The target was a putative transcriptional regulator from Alphaproteobacteria, possibly a single domain of the full protein. Its site combined strand residues with neighbouring loops and the end of the chain, and offered both charged and hydrophobic side chains.

Target sequence: MGEMRTLGADLRSLRKSRGLTLEEVSGRLGKSVGWLSQVERDLSTPEPQDLDRLSEIFGVPLSLVAVSDAPEAEDGRIVRKSARRAIGERVPGLDESLLSPDLTDDFEVLHSTFLPGSNRSDRVDRATSEVGVILSGKLDLWLGEDKFTVGEGDSFRIRDETLRWANPYDVPAVAIWVISPPVY

The starting binder was a 67-residue minibinder with three helices and a short tail: SMTEEEAEERADELEEQVAGATEENHKAIRDELKELYRYARAQGFSYPLRQQLDRLLFILLIMFHNH

In silico complex, binder last:
């Protein structure tokens, strides 16, 4: 069994990728630079409230970096529902998980939950082809200038046009969403 | 061809690049990570190396994915 990456290493990578210094992050937490340095080296364990604030600062769900290994035979092949890797929240109320077994495909498959009242009003324009299907609930989509409401069992495609979406309804909308090429 | 030790050294270099990734350069880092991961898997290199590479890709996804 191989050695797994640690919470501290992941936090360090996230901090550096955002161009943030130890002083900037520790200052926002009300903690010392030394404390954060020890956390990043796995010499101190952050309290749950510190993880919540780090999650907010970085825009990611940090609780999932400590998830148990999947069986080796399933690696790259099968994703169990309980082992889905949560993706960070860039839009309030949009909770996403990665369904792709690894990140080597020319597409990504997401499980997306759009909480009531959430929306993306900025027009999204990216060089991708995307297809989604609504598993439950309803979602408003603006494809270019045209508005549609899609519900359970409906599918849609976004290609060569901008996207806006909203869930103004009182139940979550749940979708499977395929994006090619990956947007990251 | 690359040996496992060479792949481990490159993975460590890419890890530092992930830590400094920007909107301008992250796709190049992602693409090299994907290539190295596919190679490491095809060669049967160690499980920890493959896990390192996949997690680095996942960190990039979390940092730059915008649904």
């Amino acid at each position: 069994m191989g050695e797994m990456r640690t919470l501290g290493a992941d936090l360090r990578s996230l901090r550096k990728s955002r161009g943030l210094t130890l002083e900037e992050v520790s200052g926002r937490l009300g903690k010392s630079v030394g404390w954060l340095s020890q956390v990043e080296r796995d010499l101190s364990t952050p309290e749950p409230q510190d993880l919540d604030r780090l999650s907010e600062i970085f825009g990611v769900p940090l609780s999932l970096v400590a998830v148990s290994d999947a069986p080796e035979a399933e690696d790259g092949r099968i994703v169990r529902k309980s082992a889905r890797r949560a993706i960070g929240e860039r839009v309030p109320g949009l909770d996403e998980s990665l369904l792709s077994p690894d990140l080597t495909d020319d597409f990504e498959v997401l499980h997306s939950t759009f909480l009531p009242g959430s929306n993306r009003s900025d027009r999204v324009d990216r060089a991708t082809s995307e297809v989604g299907v609504i598993l439950s609930g309803k979602l408003d989509l603006w494809l270019g200038e045209d508005k549609f409401t899609v519900g359970e069992g409906d599918s849609f495609r976004i290609r060569d046009e901008t996207l806006r979406w909203a869930n103004p309804y009182d139940v979550p909308a749940v979708a499977i969403w395929v994006i090619s090429p990956p947007v990251y | 061809s690359m040996t496992e030790e060479e792949a481990e050294e490159r993975a460590d270099e890419l890890e530092e690049q992930v830590a400094g990734a920007t909107e301008e350069n992250h796709k190049a880092i992602r693409d090299e990570l994907k290539e190295l991961y596919r190679y490491a898997r095809a060669q049967g290199f160690s499980y920890p190396l493959r896990q390192q590479l996949d997690r680095l890709l996942f960190i990039l996804l979390i940092m730059f994915h915008n649904h």

All structures and changes in binding were predicted computationally, and none was confirmed by measurement. Each design was built on and compared with the reference, meaning the best binder up to that point. Substitutions always refer to the binder.

The first design made K27Y and K34D in helix 2, where K27 lay against target Y184 and K34 hydrogen-bonded to the backbone of target D105. Basically, the pair pushed predicted binding downward. The complex could not be modelled reliably, though an aspartate near the target's acidic loop may have been repelled.

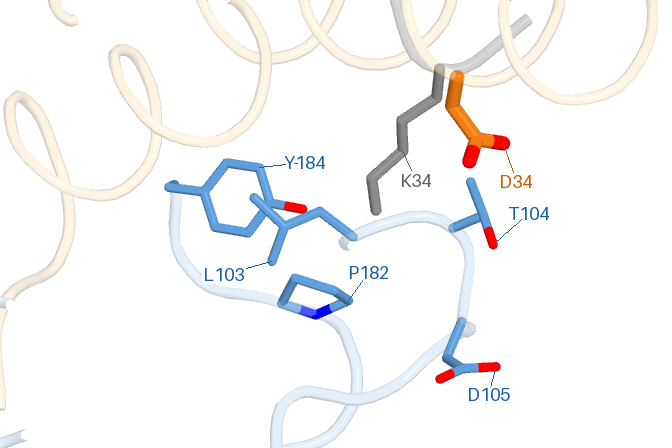
K34D near target T104, D105 and Y184, with the old side chain gray, the new one orange and target residues blue. These views use one predicted model apiece and draw its polar contacts as dashes; only those that persist from model to model count as bonds in the text.

R30D and F58M came next. R30, in helix 2, touched target Y184 and bonded to its backbone, while F58, in helix 3, rested on target R85, L98 and L103. The change seemed to hurt predicted binding. D30 lost the hydrogen bond and M58 touched target L64 instead of L98, so either could have been responsible.

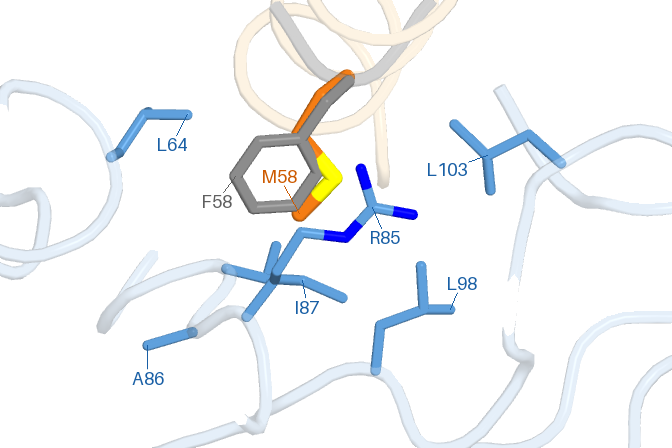
F58M among target L64, R85, L98 and L103.

M63A and H65R altered the end of helix 3 and the tail. The backbone of M63 bonded to target R90, and H65 bonded to target E108 and touched V183. This yielded a binder predicted to grip far more firmly, and it became the reference. A63 made no lasting contact, but R65 formed salt bridges with target E96 and E108. A long, positive side chain plausibly suited this acidic spot, although neither substitution was tested alone.

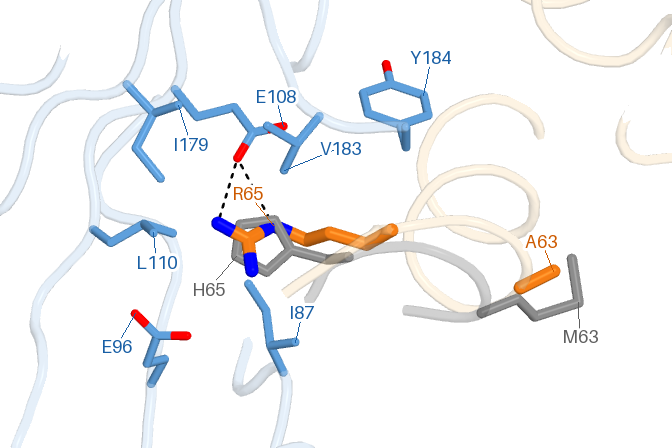
H65R and M63A, with target E96, E108 and V183.

H26W and R41E both fell in helix 2, where H26 touched target Y184 and R41 paired with target D75. Basically, they pushed predicted binding far downward. No dependable binding mode emerged, but reversing the charge beside an aspartate was a likely liability.

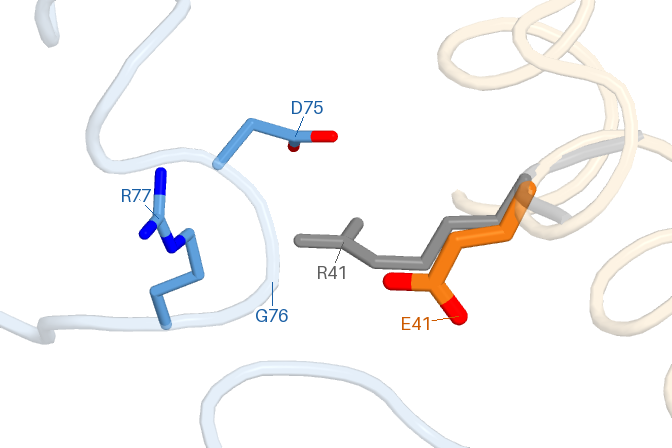
R41E near target D75, G76 and R77, with the variant laid onto the earlier pose.

In helix 3, D54W replaced a salt-bridge partner of target R85 that also contacted D102 and L103, and L60V shortened a side chain lying on target Y184. The change seemed to hurt badly in the prediction. The binder's placement became uncertain. Tryptophan could not supply the salt bridge and may have been too bulky.

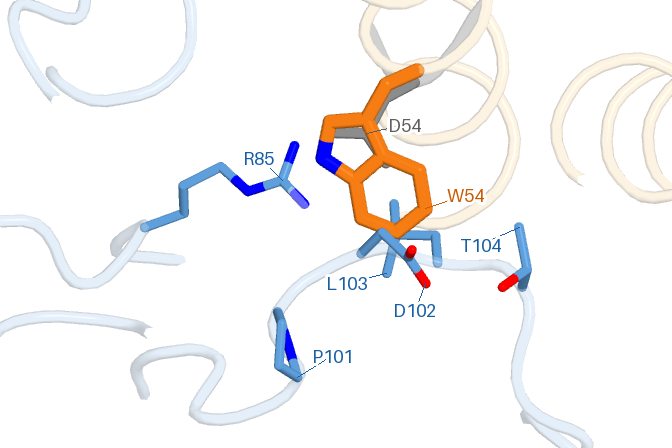
D54W near target R85, D102 and L103, with the variant laid onto the earlier pose.

K27A was combined with F64Y at the end of helix 3. K27 leaned on target Y184, while F64 only grazed target V183 and Y184. The resulting binder was expected to hold less firmly. Y64 remained peripheral, A27 no longer reached the target, and binder K34 lost its hydrogen bond. Thinner coverage of Y184 may have contributed.

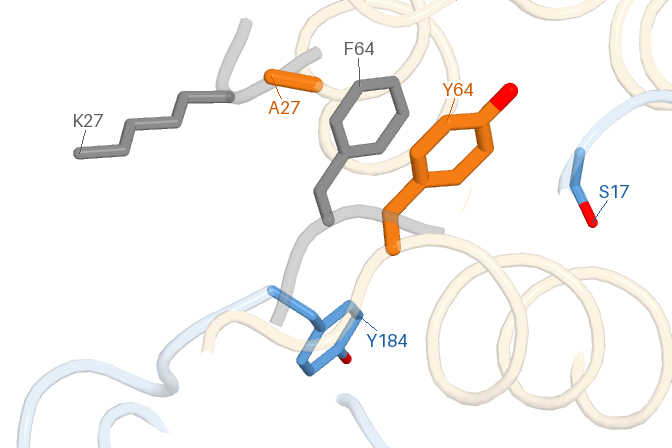
F64Y and K27A, with target S17 and Y184.

R38W and D54N followed. R38, in helix 2, contacted target T104 and paired with D106, and D54 paired with target R85. Basically, predicted binding fell steeply. W38 still touched and bonded to T104, but both salt bridges were gone. Because asparagine is nearly the size of aspartate, the result hinted that charge mattered at position 54.

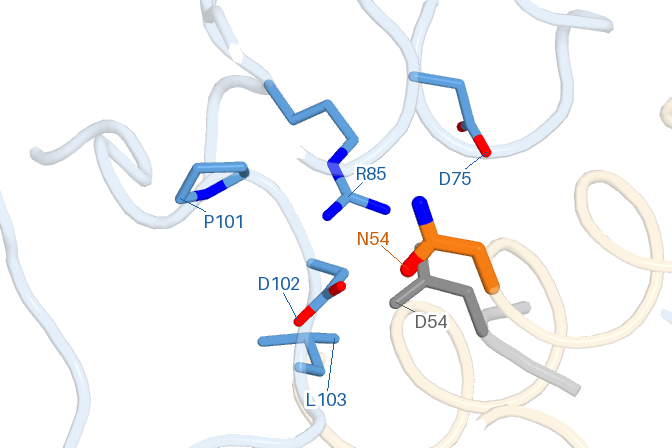
D54N beside target R85, D102 and L103.

R30L and R50K replaced two arginines, the first bonded to the backbone of target Y184 and the second, in helix 3, paired with target E72 and D75. The change seemed to do considerable harm to modelled binding. The binder shifted, L30 touched Y184 without the hydrogen bond, and K50 found no stable partner. Arginine's reach and its several hydrogen-bond donors were probably useful at one or both positions.

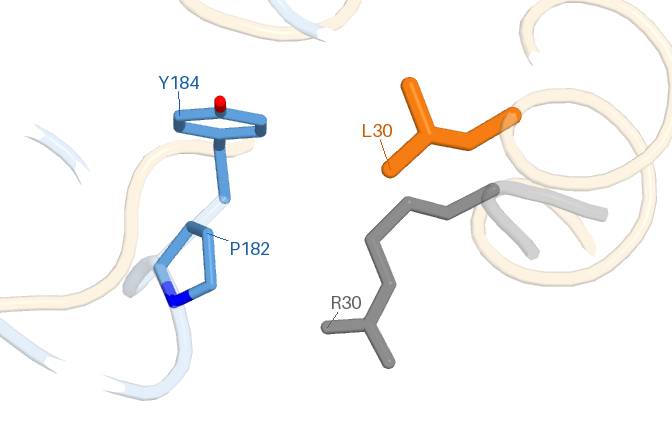
R30L beside target P182 and Y184.

F58N and L61M changed the hydrophobic face of helix 3. F58 touched target S63, L64, R85, L98 and L103, and L61 touched target I87, L98, L103 and Y184. They yielded a binder predicted to grip much less firmly. N58 made only a hydrogen bond to the backbone of target L64, and M61 retained only Y184. Leaving the hydrophobic patch uncovered was the likely cost.

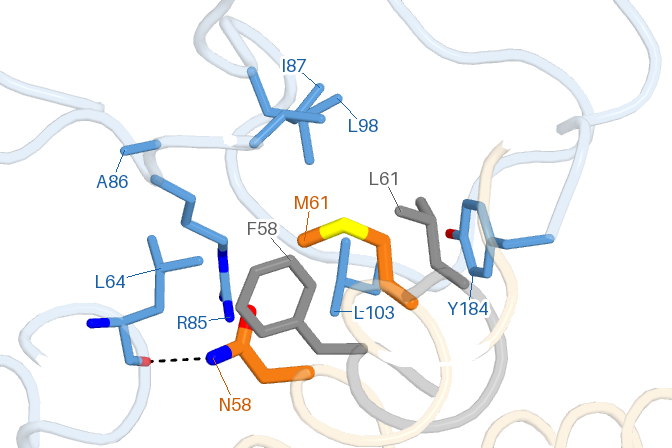
F58N and L61M among target L64, I87, L98, L103 and Y184.

Y47R, early in helix 3, replaced a ring lying against target E72 and D75. It came with H67R at the tail's tip, where histidine touched target V91 and bonded through its backbone to R120. Basically, the pair pushed predicted binding upward, and both were carried into the reference. R47 paired with target D75 and bonded to the backbone of A70, while R67 paired with target E96 and E130 despite the nearby positive R126. Both apparently matched acidic surroundings, although the R67 salt bridges did not persist in later models.

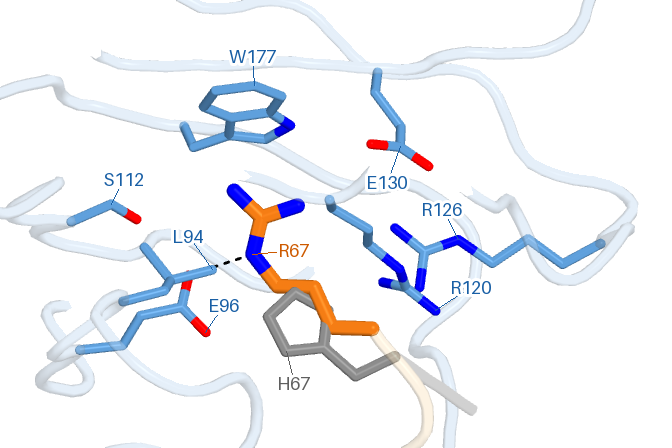
H67R among target E96, R120, R126, E130 and W177.

E9I changed a helix 1 residue with no regular target contact, and F58V shrank the side chain resting on target L64, R85 and L103. The change seemed to weaken computed binding. I9 stayed clear of the target, while V58 kept the two leucines but lost R85. This suggested that position 58 needed size as well as hydrophobicity.

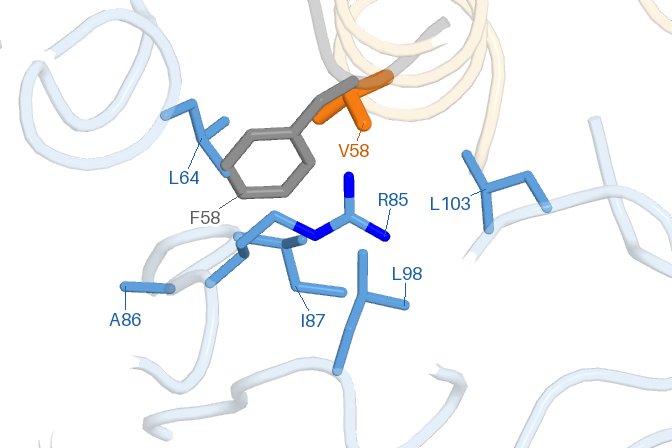
F58V among target L64, R85 and L103.

Q52W and I62E both lay in helix 3. Q52 touched target R5, and I62 touched target V60 and I87 and bonded through its backbone to R90. They gave a binder with a looser predicted grip. W52 still touched R5. E62 kept I87 and bonded to the backbone of target G88, but lost V60 and R90, perhaps because a charge fitted poorly among nonpolar neighbours.

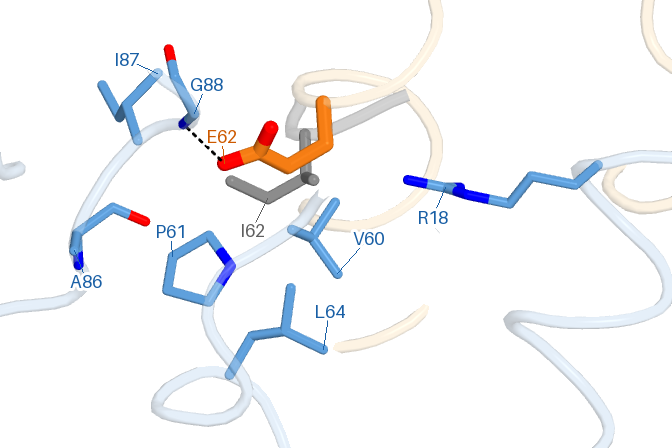
I62E near target V60, I87 and G88.

R38I replaced an arginine that touched target T104 and bonded to its backbone, and L61F enlarged the leucine on target I87, L103 and Y184. Basically, predicted binding went up, making this the reference. I38 kept the contact without the hydrogen bond, F61 additionally reached target L98 and E108, and binder R41 paired with target D102. The ring probably filled the patch more completely, though its share of the gain was not isolated.

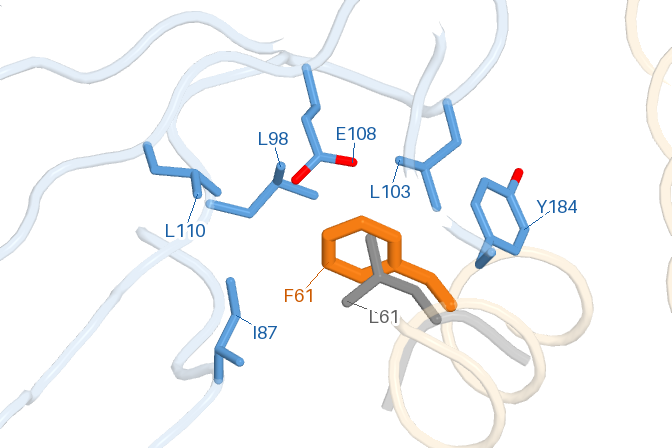
L61F among target I87, L98, L103, E108 and Y184.

R47Q neutralised the partner of target A70, E72 and D75, and F58E replaced the ring on target R85, L98 and L103. The change seemed to hurt predicted binding severely. Q47 kept only E72. E58 gained a salt bridge with R85, which apparently could not offset the loss of the ring, the positive charge at 47, or both.

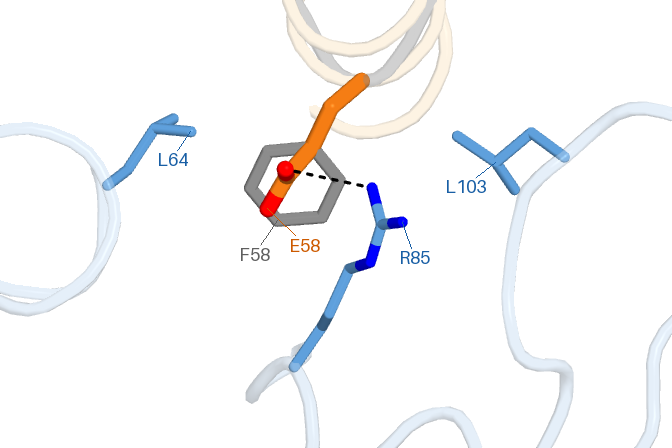
F58E near target L64, R85 and L103, with the old binder laid onto the new pose.

R41Y replaced the partner of target D102, and F61K replaced the ring spanning the hydrophobic patch. This yielded a binder expected to grip far less firmly. Y41 merely brushed target R77. K61 paired with target E108 but lost L98 and came close to the positive R90, so a charge was probably ill suited to this largely nonpolar spot.

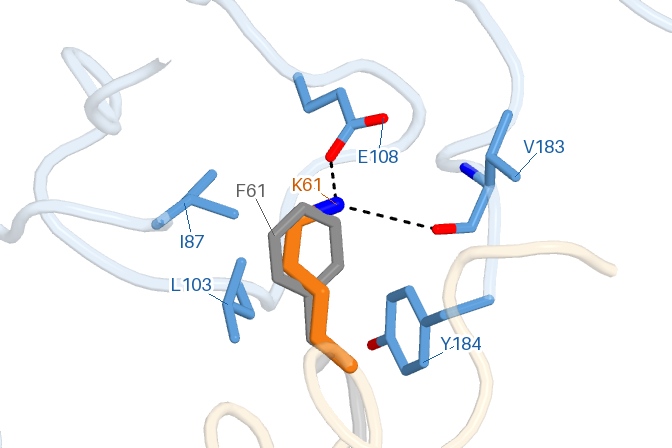
F61K among target I87, L103, E108 and Y184, with the old binder laid onto the new pose.

R47D reversed the charge facing target E72 and D75. Alongside it, R67W replaced an arginine that sat near target R90 and bonded through its backbone to R120. Basically, the pair lowered predicted binding. The binder moved, with W67 settling on target I87 and R90. D47 lay close to E72, where repulsion likely counted against it.

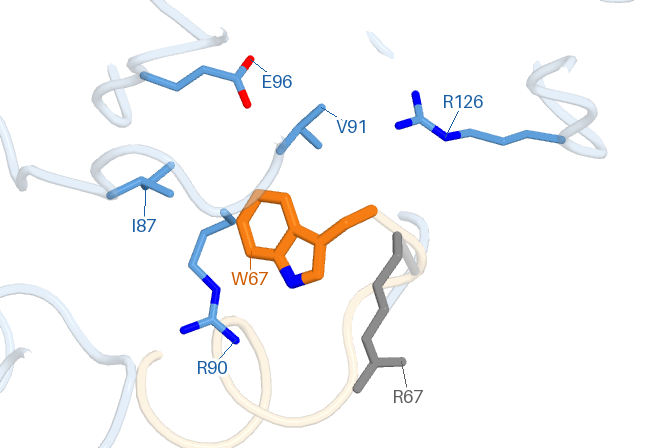
R67W near target I87, R90 and R126, with the old binder laid onto the new pose.

R50A removed the partner of target E72 and D75, and R65Q changed the residue that paired with target E108 and touched V183. The change seemed to hurt modelled binding. A50 lost touch with the target, Q65 only skimmed it, and neighbouring tail hydrogen bonds disappeared. The missing salt bridges were a plausible cause.

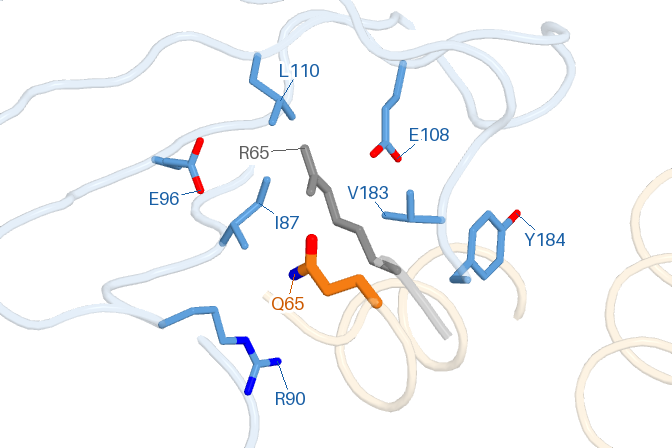
R65Q near target R90, E108, V183 and Y184.

The best design overall carried R38I, Y47R, L61F, M63A, H65R and H67R. It was predicted to bind far better than the start, with a confidently modelled interface.

Final sequence: SMTEEEAEERADELEEQVAGATEENHKAIRDELKELYIYARAQGFSRPLRQQLDRLLFILFIAFRNR

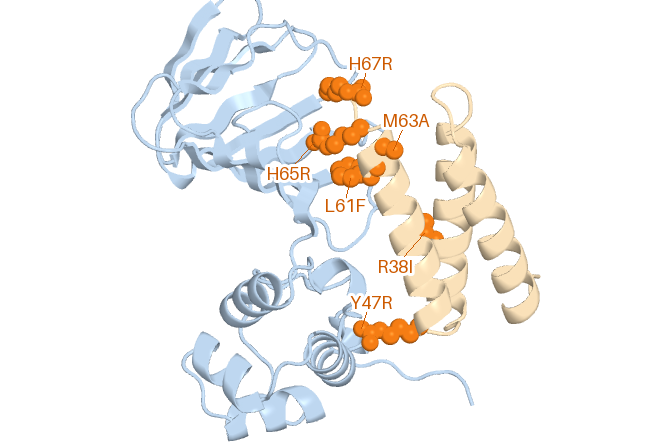
The final complex, with the target pale blue, the binder pale orange and the substituted side chains as orange spheres.

Since substitutions always came in pairs, preferences at single positions remained inferences. The predictions favored a hydrophobic centre, with phenylalanines at binder positions 58 and 61 and leucines at 57 and 60 covering target I87, L98, L103 and Y184. Around it they favored matched charges: arginines at 47 and 50 for target E72 and D75, at 41 for D102 and at 65 for E108, plus aspartate at 54 for target R85. Binder R30 held the backbone of target Y184, while isoleucine was accepted at 38 and the role of R67 was less clear. The predictions argued against smaller or polar side chains at 58, charges at 61 or 62, and acids facing the target's acidic loops. New salt bridges at 58 or 61 did not rescue designs that had given up an aromatic ring there.